The target was an Asp23/Gls24 family envelope stress response protein from Chloroflexota.

Target sequence: MTDPIRPPGKTTIAPEVLVTIVRLTVLSVPGVSRLATNPTEVERFFNKNTSEGIKVSVEGNVAYADVYVVLKPDLNVREVGHSIQAQVTRAISEMVGMEVGRVNVHVEDIDYVAQAEA

Starting minibinder sequence: SMFAEILAAMREAIRIPASGAEAKRAAFKEVLRKIREMERFVKENAGKMSKSELRRNRSQVSDLKDLFEALAELNGLADLINQ

Predicted complex (target, then binder):
């Protein structure tokens, strides 16, 4: 048996990793136009687990996410929201091996002037 | 798309258990190669993209690189980033 050079992974996950996973995943979901410009400045100031349109937190080995999105028009908002929740949950659990608690999706706007929509 | 394929490859690489260290390392190298391929594609096709398209693609490449670095570190493969 080969010895691993180091133990698998670290005991804690850097918050920016979770933020990056969530950002990439949300932007890949059909129906998402963009992340909203800002969760509140207060949250960004106090919590390095946030970036534009994303807040994550960790309690033990359980990850929680709040995502703030602008959606494309003429969609079933509930269905897109469920897709975001499902895909974020899957991405976190598969990529970093954490349990996922609640993923809250906050639809801040509908982008009726979405240009060049593919 | 290249983006979706890279995310899928990352998921597959991470799912390889620690007992398959050689296979896992090879899979991470393949992910890195795909990210570099996407980066070259964006660079080579920059003139064919609108400004917003180019900004979006460059941002996605940057995010993929950051994620790869983090996941490589998490899986004991940080040396792949510094080569």
């Amino acid at each position: 048996m080969t010895d691993p050079i180091r133990p698998p992974g670290k005991t804690t996950i850097a918050p920016e990793v979770l933020v990056t996973i969530v950002r990439l995943t949300v932007l890949s979901v059909p129906g998402v136009s963009r992340l909203a410009t800002n969760p509140t400045e207060v949250e960004r100031f106090f919590n390095k687990n946030t970036s534009e349109g994303i807040k994550v937190s960790v309690e033990g080995n359980v990850a929680y996410a709040d995502v703030y999105v602008v959606l494309k028009p003429d969609l079933n908002v509930r269905e897109v929201g469920h897709s975001i929740q499902a895909q974020v949950t899957r991405a976190i659990s598969e990529m970093v091996g954490m349990e996922v608690g609640r993923v809250n999706v906050h639809v801040e706007d509908i982008d009726y002037v979405a240009q060049a929509e593919a | 798309s290249m983006f979706a394929e890279i995310l899928a490859a990352m998921r597959e690489a991470i799912r390889i258990p620690a007992s398959g260290a050689e296979a896992k390392r090879a899979a991470f190298k393949e992910v890195l190669r795909k990210i570099r391929e996407m980066e070259r594609f964006v660079k080579e096709n920059a003139g064919k993209m609108s400004k917003s398209e180019l900004r979006r693609n460059r941002s996605q490449v940057s995010d993929l690189k950051d994620l790869f670095e983090a996941l490589a570190e998490l899986n004991g493969l940080a040396d792949l980033i510094n080569q």

However plausible they look, the structures and binding effects described here were computed, not measured.

The first mutant, p.Asp63Trp, replaced an aspartate in the binder's third helix that lay against the target's Thr20 and Leu24 and formed a salt bridge with its Arg23. On this prediction, the mutation would make binding far weaker than in the starting design, which remained the reference. The mutant could not be placed reliably on the target. Tryptophan removed the negative charge facing Arg23, and its bulk may have added to the damage.

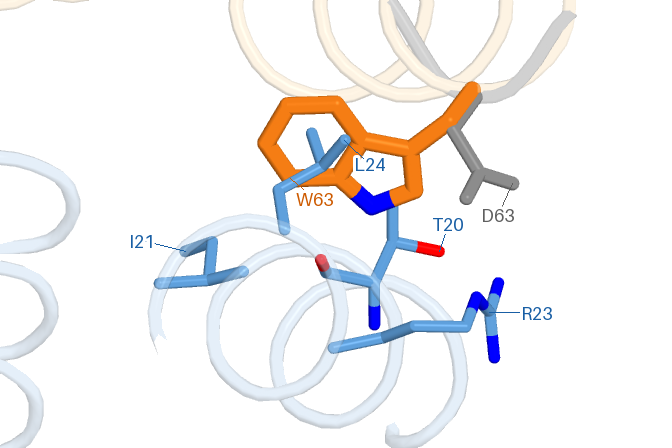
Close-up of p.Asp63Trp laid onto the reference pose, with the old side chain in gray, the new one in orange and target Thr20, Ile21, Arg23 and Leu24 in blue. Each close-up shows one of several predicted models, with close polar atoms joined by dashes; the description keeps to bonds found in a majority of the models.

In the binder's first helix, p.Ile14Trp enlarged a side chain that rested on target Met95. According to the prediction, this made the binder much worse at holding the target. No dependable binding arrangement emerged. Both residues are hydrophobic, so size or shape was the likelier problem.

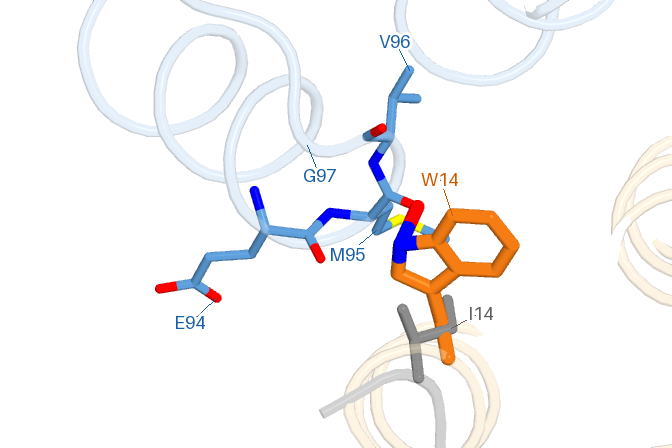
The p.Ile14Trp site beside target Glu94, Met95, Val96 and Gly97.

The mutation p.Ala70Gly removed the methyl group with which the third helix touched target Val17. Its computed effect was strongly unfavorable for binding, and the binder's position became uncertain. Glycine probably both gave up a snug contact and made the helix less stable.

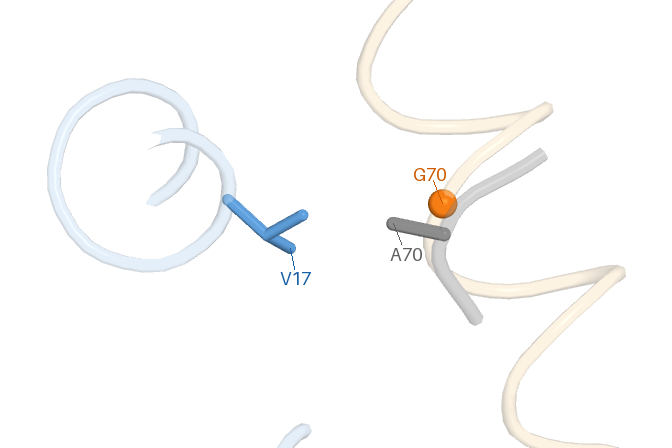
The p.Ala70Gly site with target Val17.

With p.Asp63Tyr, a different aromatic residue replaced the aspartate paired with target Arg23. When it was applied, predicted binding went down sharply, leaving no trustworthy model of the complex. Tyrosine's hydroxyl can form hydrogen bonds, but a large neutral ring was apparently a poor substitute for a compact acid.

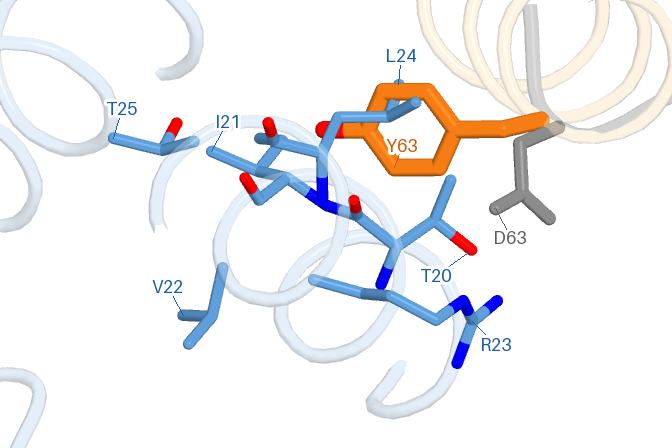
The p.Asp63Tyr mutant laid onto the reference pose, with target residues Thr20 through Thr25.

The mutation p.Ala78Asp put a charge in the loop after the binder's third helix, where alanine had no lasting contact with the target. Were the binder to take it on, the expected result would be a loss of binding. The mutant had no well-defined position on the target, and the contacts did not explain why.

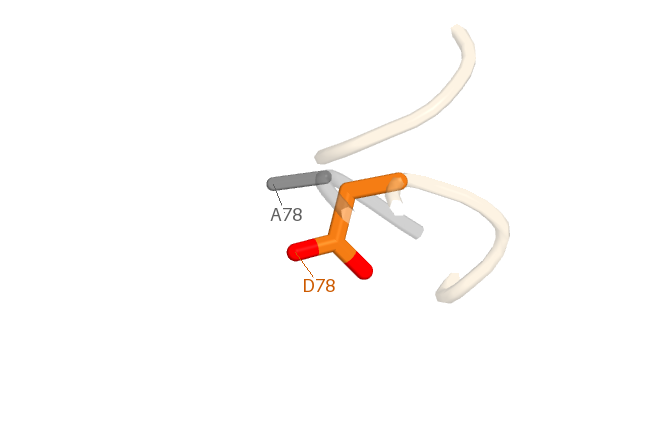
The p.Ala78Asp site, with no target residue near enough to draw.

In the same loop, p.Gly76Asp replaced a glycine that also lacked a steady target contact. This was predicted to make binding weaker, and the binder's placement was again unreliable. Glycine can adopt backbone angles that other residues resist, so it may have helped end the helix.

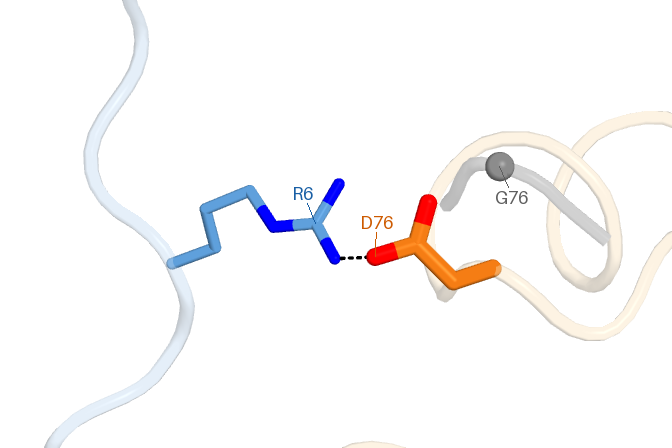
The p.Gly76Asp site near target Arg6.

The mutation p.Asp63Asn swapped the acid facing target Arg23 for a neutral amide of almost the same shape. According to the prediction, the binder became far worse at holding the target, with no convincing bound arrangement. Bulk could hardly be blamed here. Asparagine, tyrosine and tryptophan all lacked the negative charge, which pointed to the salt bridge as the feature that mattered.

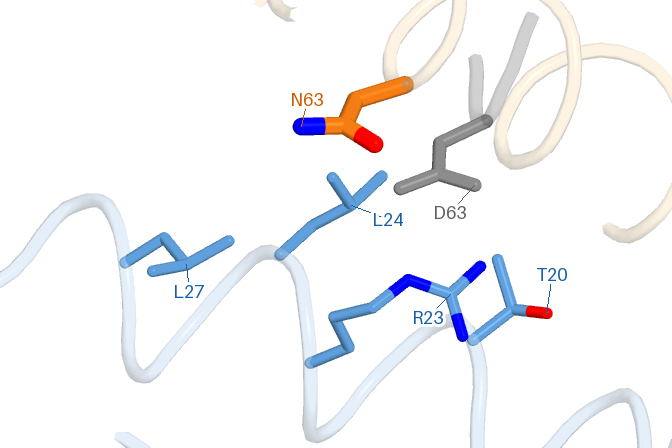
The p.Asp63Asn site among target Thr20, Arg23, Leu24 and Leu27.

At the end of the third helix, p.Asn75Tyr replaced an asparagine that made no consistent contact with the target. The modelled effect was favorable for binding, and this mutant became the reference. The tyrosine formed a hydrogen bond to the backbone of target Met95, presumably because its longer side chain spanned a gap that asparagine could not.

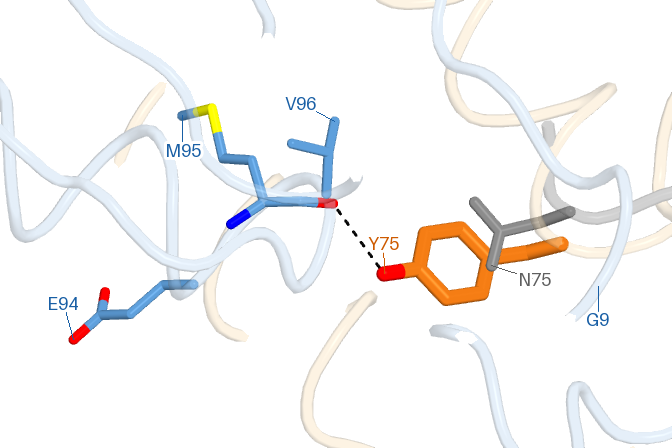
The p.Asn75Tyr site with target Gly9, Glu94, Met95 and Val96.

Next, p.Tyr75Val exchanged that hydrogen-bonding tyrosine for a short, branched side chain. With it applied, predicted binding stayed about flat, and the reference kept Tyr75. Valine made no steady target contact. Binder Arg15 went from a salt bridge to simple packing with target Glu94, while binder Leu67 gained contact with target Met95 and binder Leu74 lost target Val96. These changes may have balanced out, suggesting that the hydrogen bond was not essential.

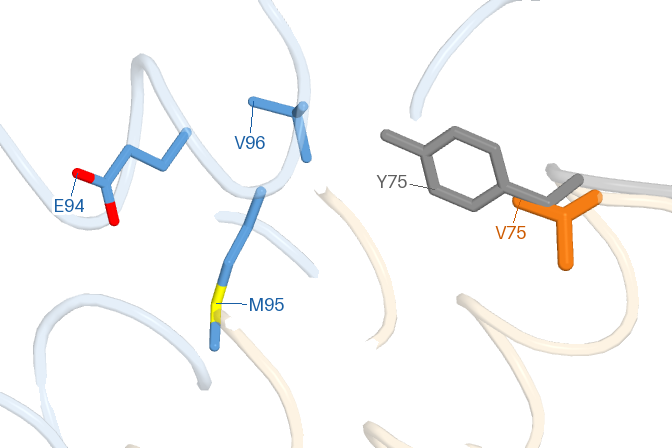
The p.Tyr75Val site with target Glu94, Met95 and Val96.

The mutation p.Ile14Arg put a long, charged side chain where isoleucine met target Met95. Were the binder to adopt it, the computed result would be a large loss of binding. The complex could no longer be modelled with confidence. Taken with the tryptophan result, this suggested that the position needed a hydrophobic residue of modest size.

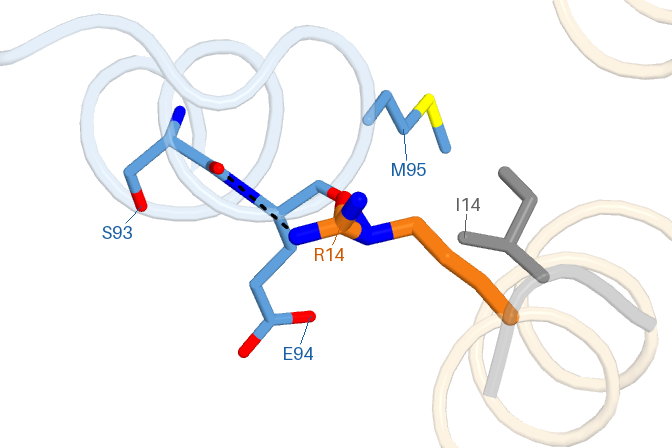
The p.Ile14Arg site beside target Ser93, Glu94 and Met95.

With p.Tyr75Trp, a larger ring replaced the tyrosine bonded to the backbone of target Met95. On this prediction, binding would be weaker. Tryptophan lay instead along the target's Ile5, Arg6, Pro7 and Pro8, and binder Arg11 lost its salt bridge with target Glu94. The new packing apparently did not make up for the polar interactions surrendered.

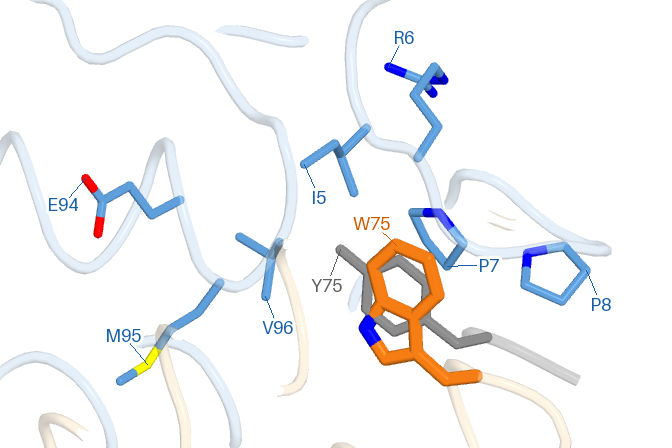
The p.Tyr75Trp site with target Ile5 through Pro8 and Glu94 through Val96.

In the third helix, p.Leu74Gln introduced a polar amide where leucine nestled against target Ile13 and Val96. The prediction had this binder much worse at holding the target. Glutamine only grazed Ile13, although binder Met10 picked up a contact with target Met95. The likely cost was trading a good hydrophobic fit for an amide that those greasy side chains could not hydrogen-bond with.

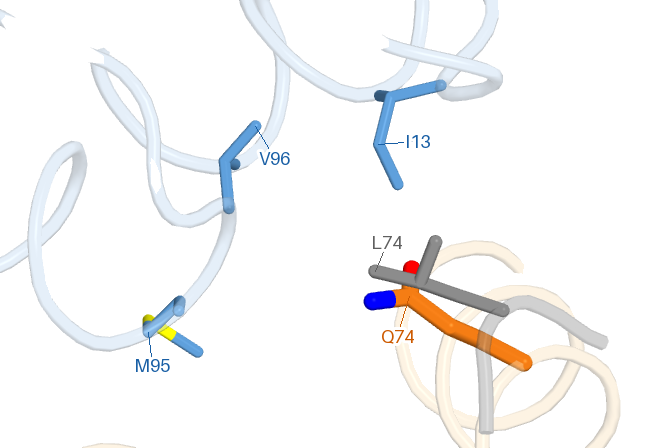
The p.Leu74Gln site with target Ile13, Met95 and Val96.

The mutation p.Leu67Val shortened a third-helix residue that sat against target Ile21. Its predicted effect was unfavorable for binding. Valine touched target Thr20, Ile21 and Leu24, but the binder shifted, and its Arg11 and Arg15 both lost their salt bridges to target Glu94. Seating the shorter side chain may have pulled the first helix out of alignment, so touching more residues did not mean a better fit.

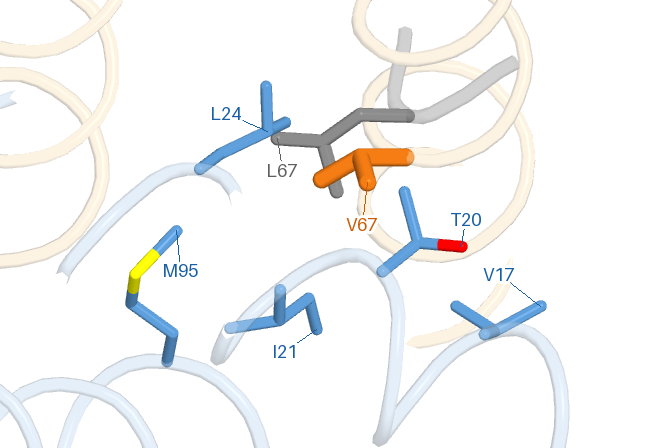
The p.Leu67Val site among target Val17, Thr20, Ile21, Leu24 and Met95.

Earlier in the third helix, p.Gln60Ile replaced a glutamine that had no persistent target contact. When it was applied, computed binding went up, and the mutation joined Tyr75 in the reference. Isoleucine itself only brushed target Leu24, but binder Leu67 now packed against that residue too. A nonpolar side chain here probably extended the hydrophobic face and helped the helix settle.

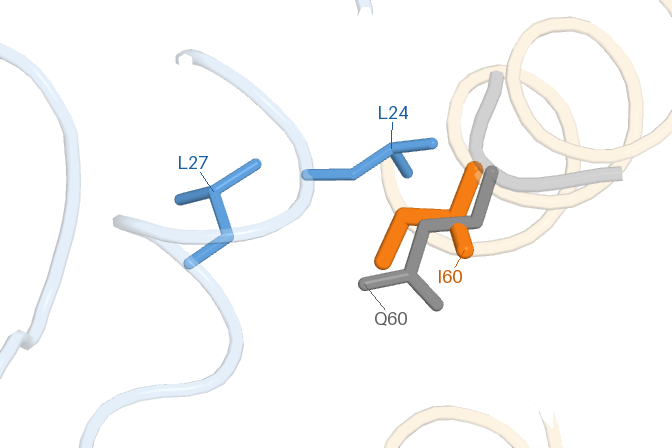
The p.Gln60Ile site near target Leu24 and Leu27.

In the first helix, p.Phe3Leu replaced an aromatic ring that contacted target Leu24, Leu27 and Ser28. Were the binder to take it on, the predicted result would be an improvement in binding, and it was carried into the reference. Leucine kept the same partners, while binder Met10 gained packing against target Met95, and binder Arg11 against target Glu94 and Met95. The smaller side chain may have let the whole helix lie closer.

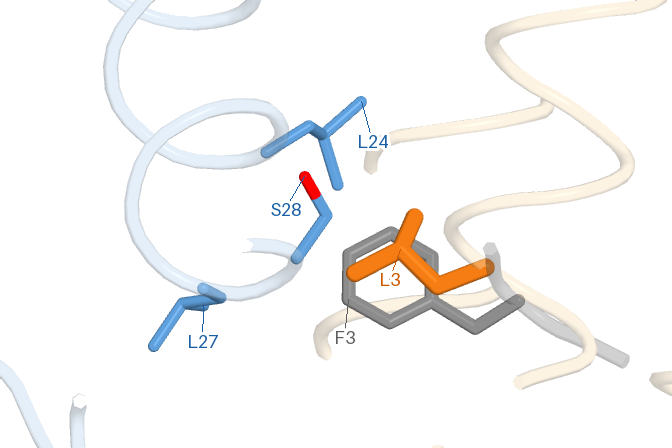
The p.Phe3Leu site with target Leu24, Leu27 and Ser28.

The mutation p.Leu77Gln put a polar residue in the binder's terminal loop, where leucine had no regular contact with the target. On this prediction, binding would be about the same, so the reference kept Leu77. Glutamine found no steady partner either, consistent with a side chain outside the interface.

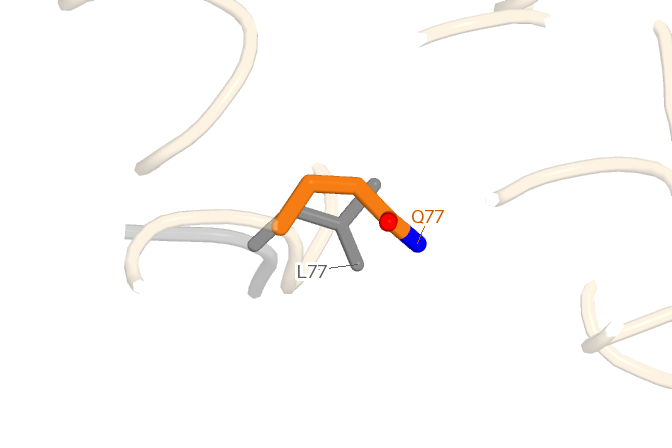
The p.Leu77Gln site, with no target residue close enough to show.

The best design overall carried p.Phe3Leu + p.Gln60Ile + p.Asn75Tyr. It had a confidently modelled interface and was predicted to bind far better than the start.

Final sequence: SMLAEILAAMREAIRIPASGAEAKRAAFKEVLRKIREMERFVKENAGKMSKSELRRNRSIVSDLKDLFEALAELYGLADLINQ

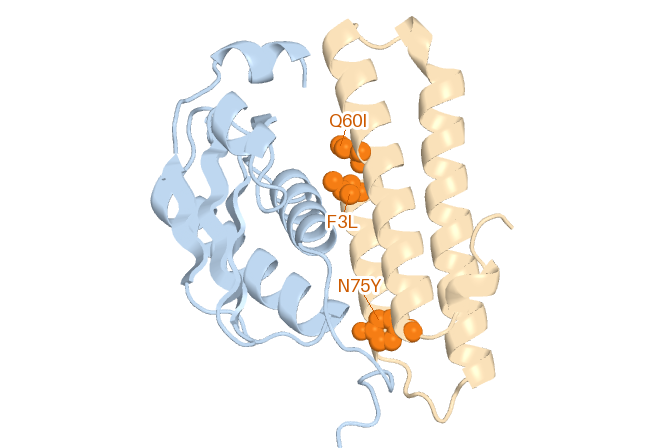
The final complex, with the target in pale blue, the binder in pale orange and side chains that differ from the start as orange spheres.

Against this target, the predictions favored two binder helices covering a largely hydrophobic surface with moderately sized side chains. Binder Leu3, Leu7, Ile60, Leu64 and Leu67 covered the patch around target Ile21, Leu24 and Leu27, while binder Ala70 met target Val17. Binder Met10, Ile14 and Leu71 gathered around target Met95, and binder Leu74 reached target Pro7, Ile13 and Val96. Leucine was preferred to phenylalanine at binder position 3, and isoleucine to glutamine at 60.

Around that core, the predictions favored binder Asp63 opposite target Arg23, and an orientation that kept binder Arg11 paired with target Glu94. Tyrosine suited binder position 75, with valine about as good and tryptophan worse. The binder changes they argued against were removing the charge at 63, adding bulk or charge at 14, shortening Leu67, putting glycine at 70, making 74 polar, and placing aspartate at 76 or 78.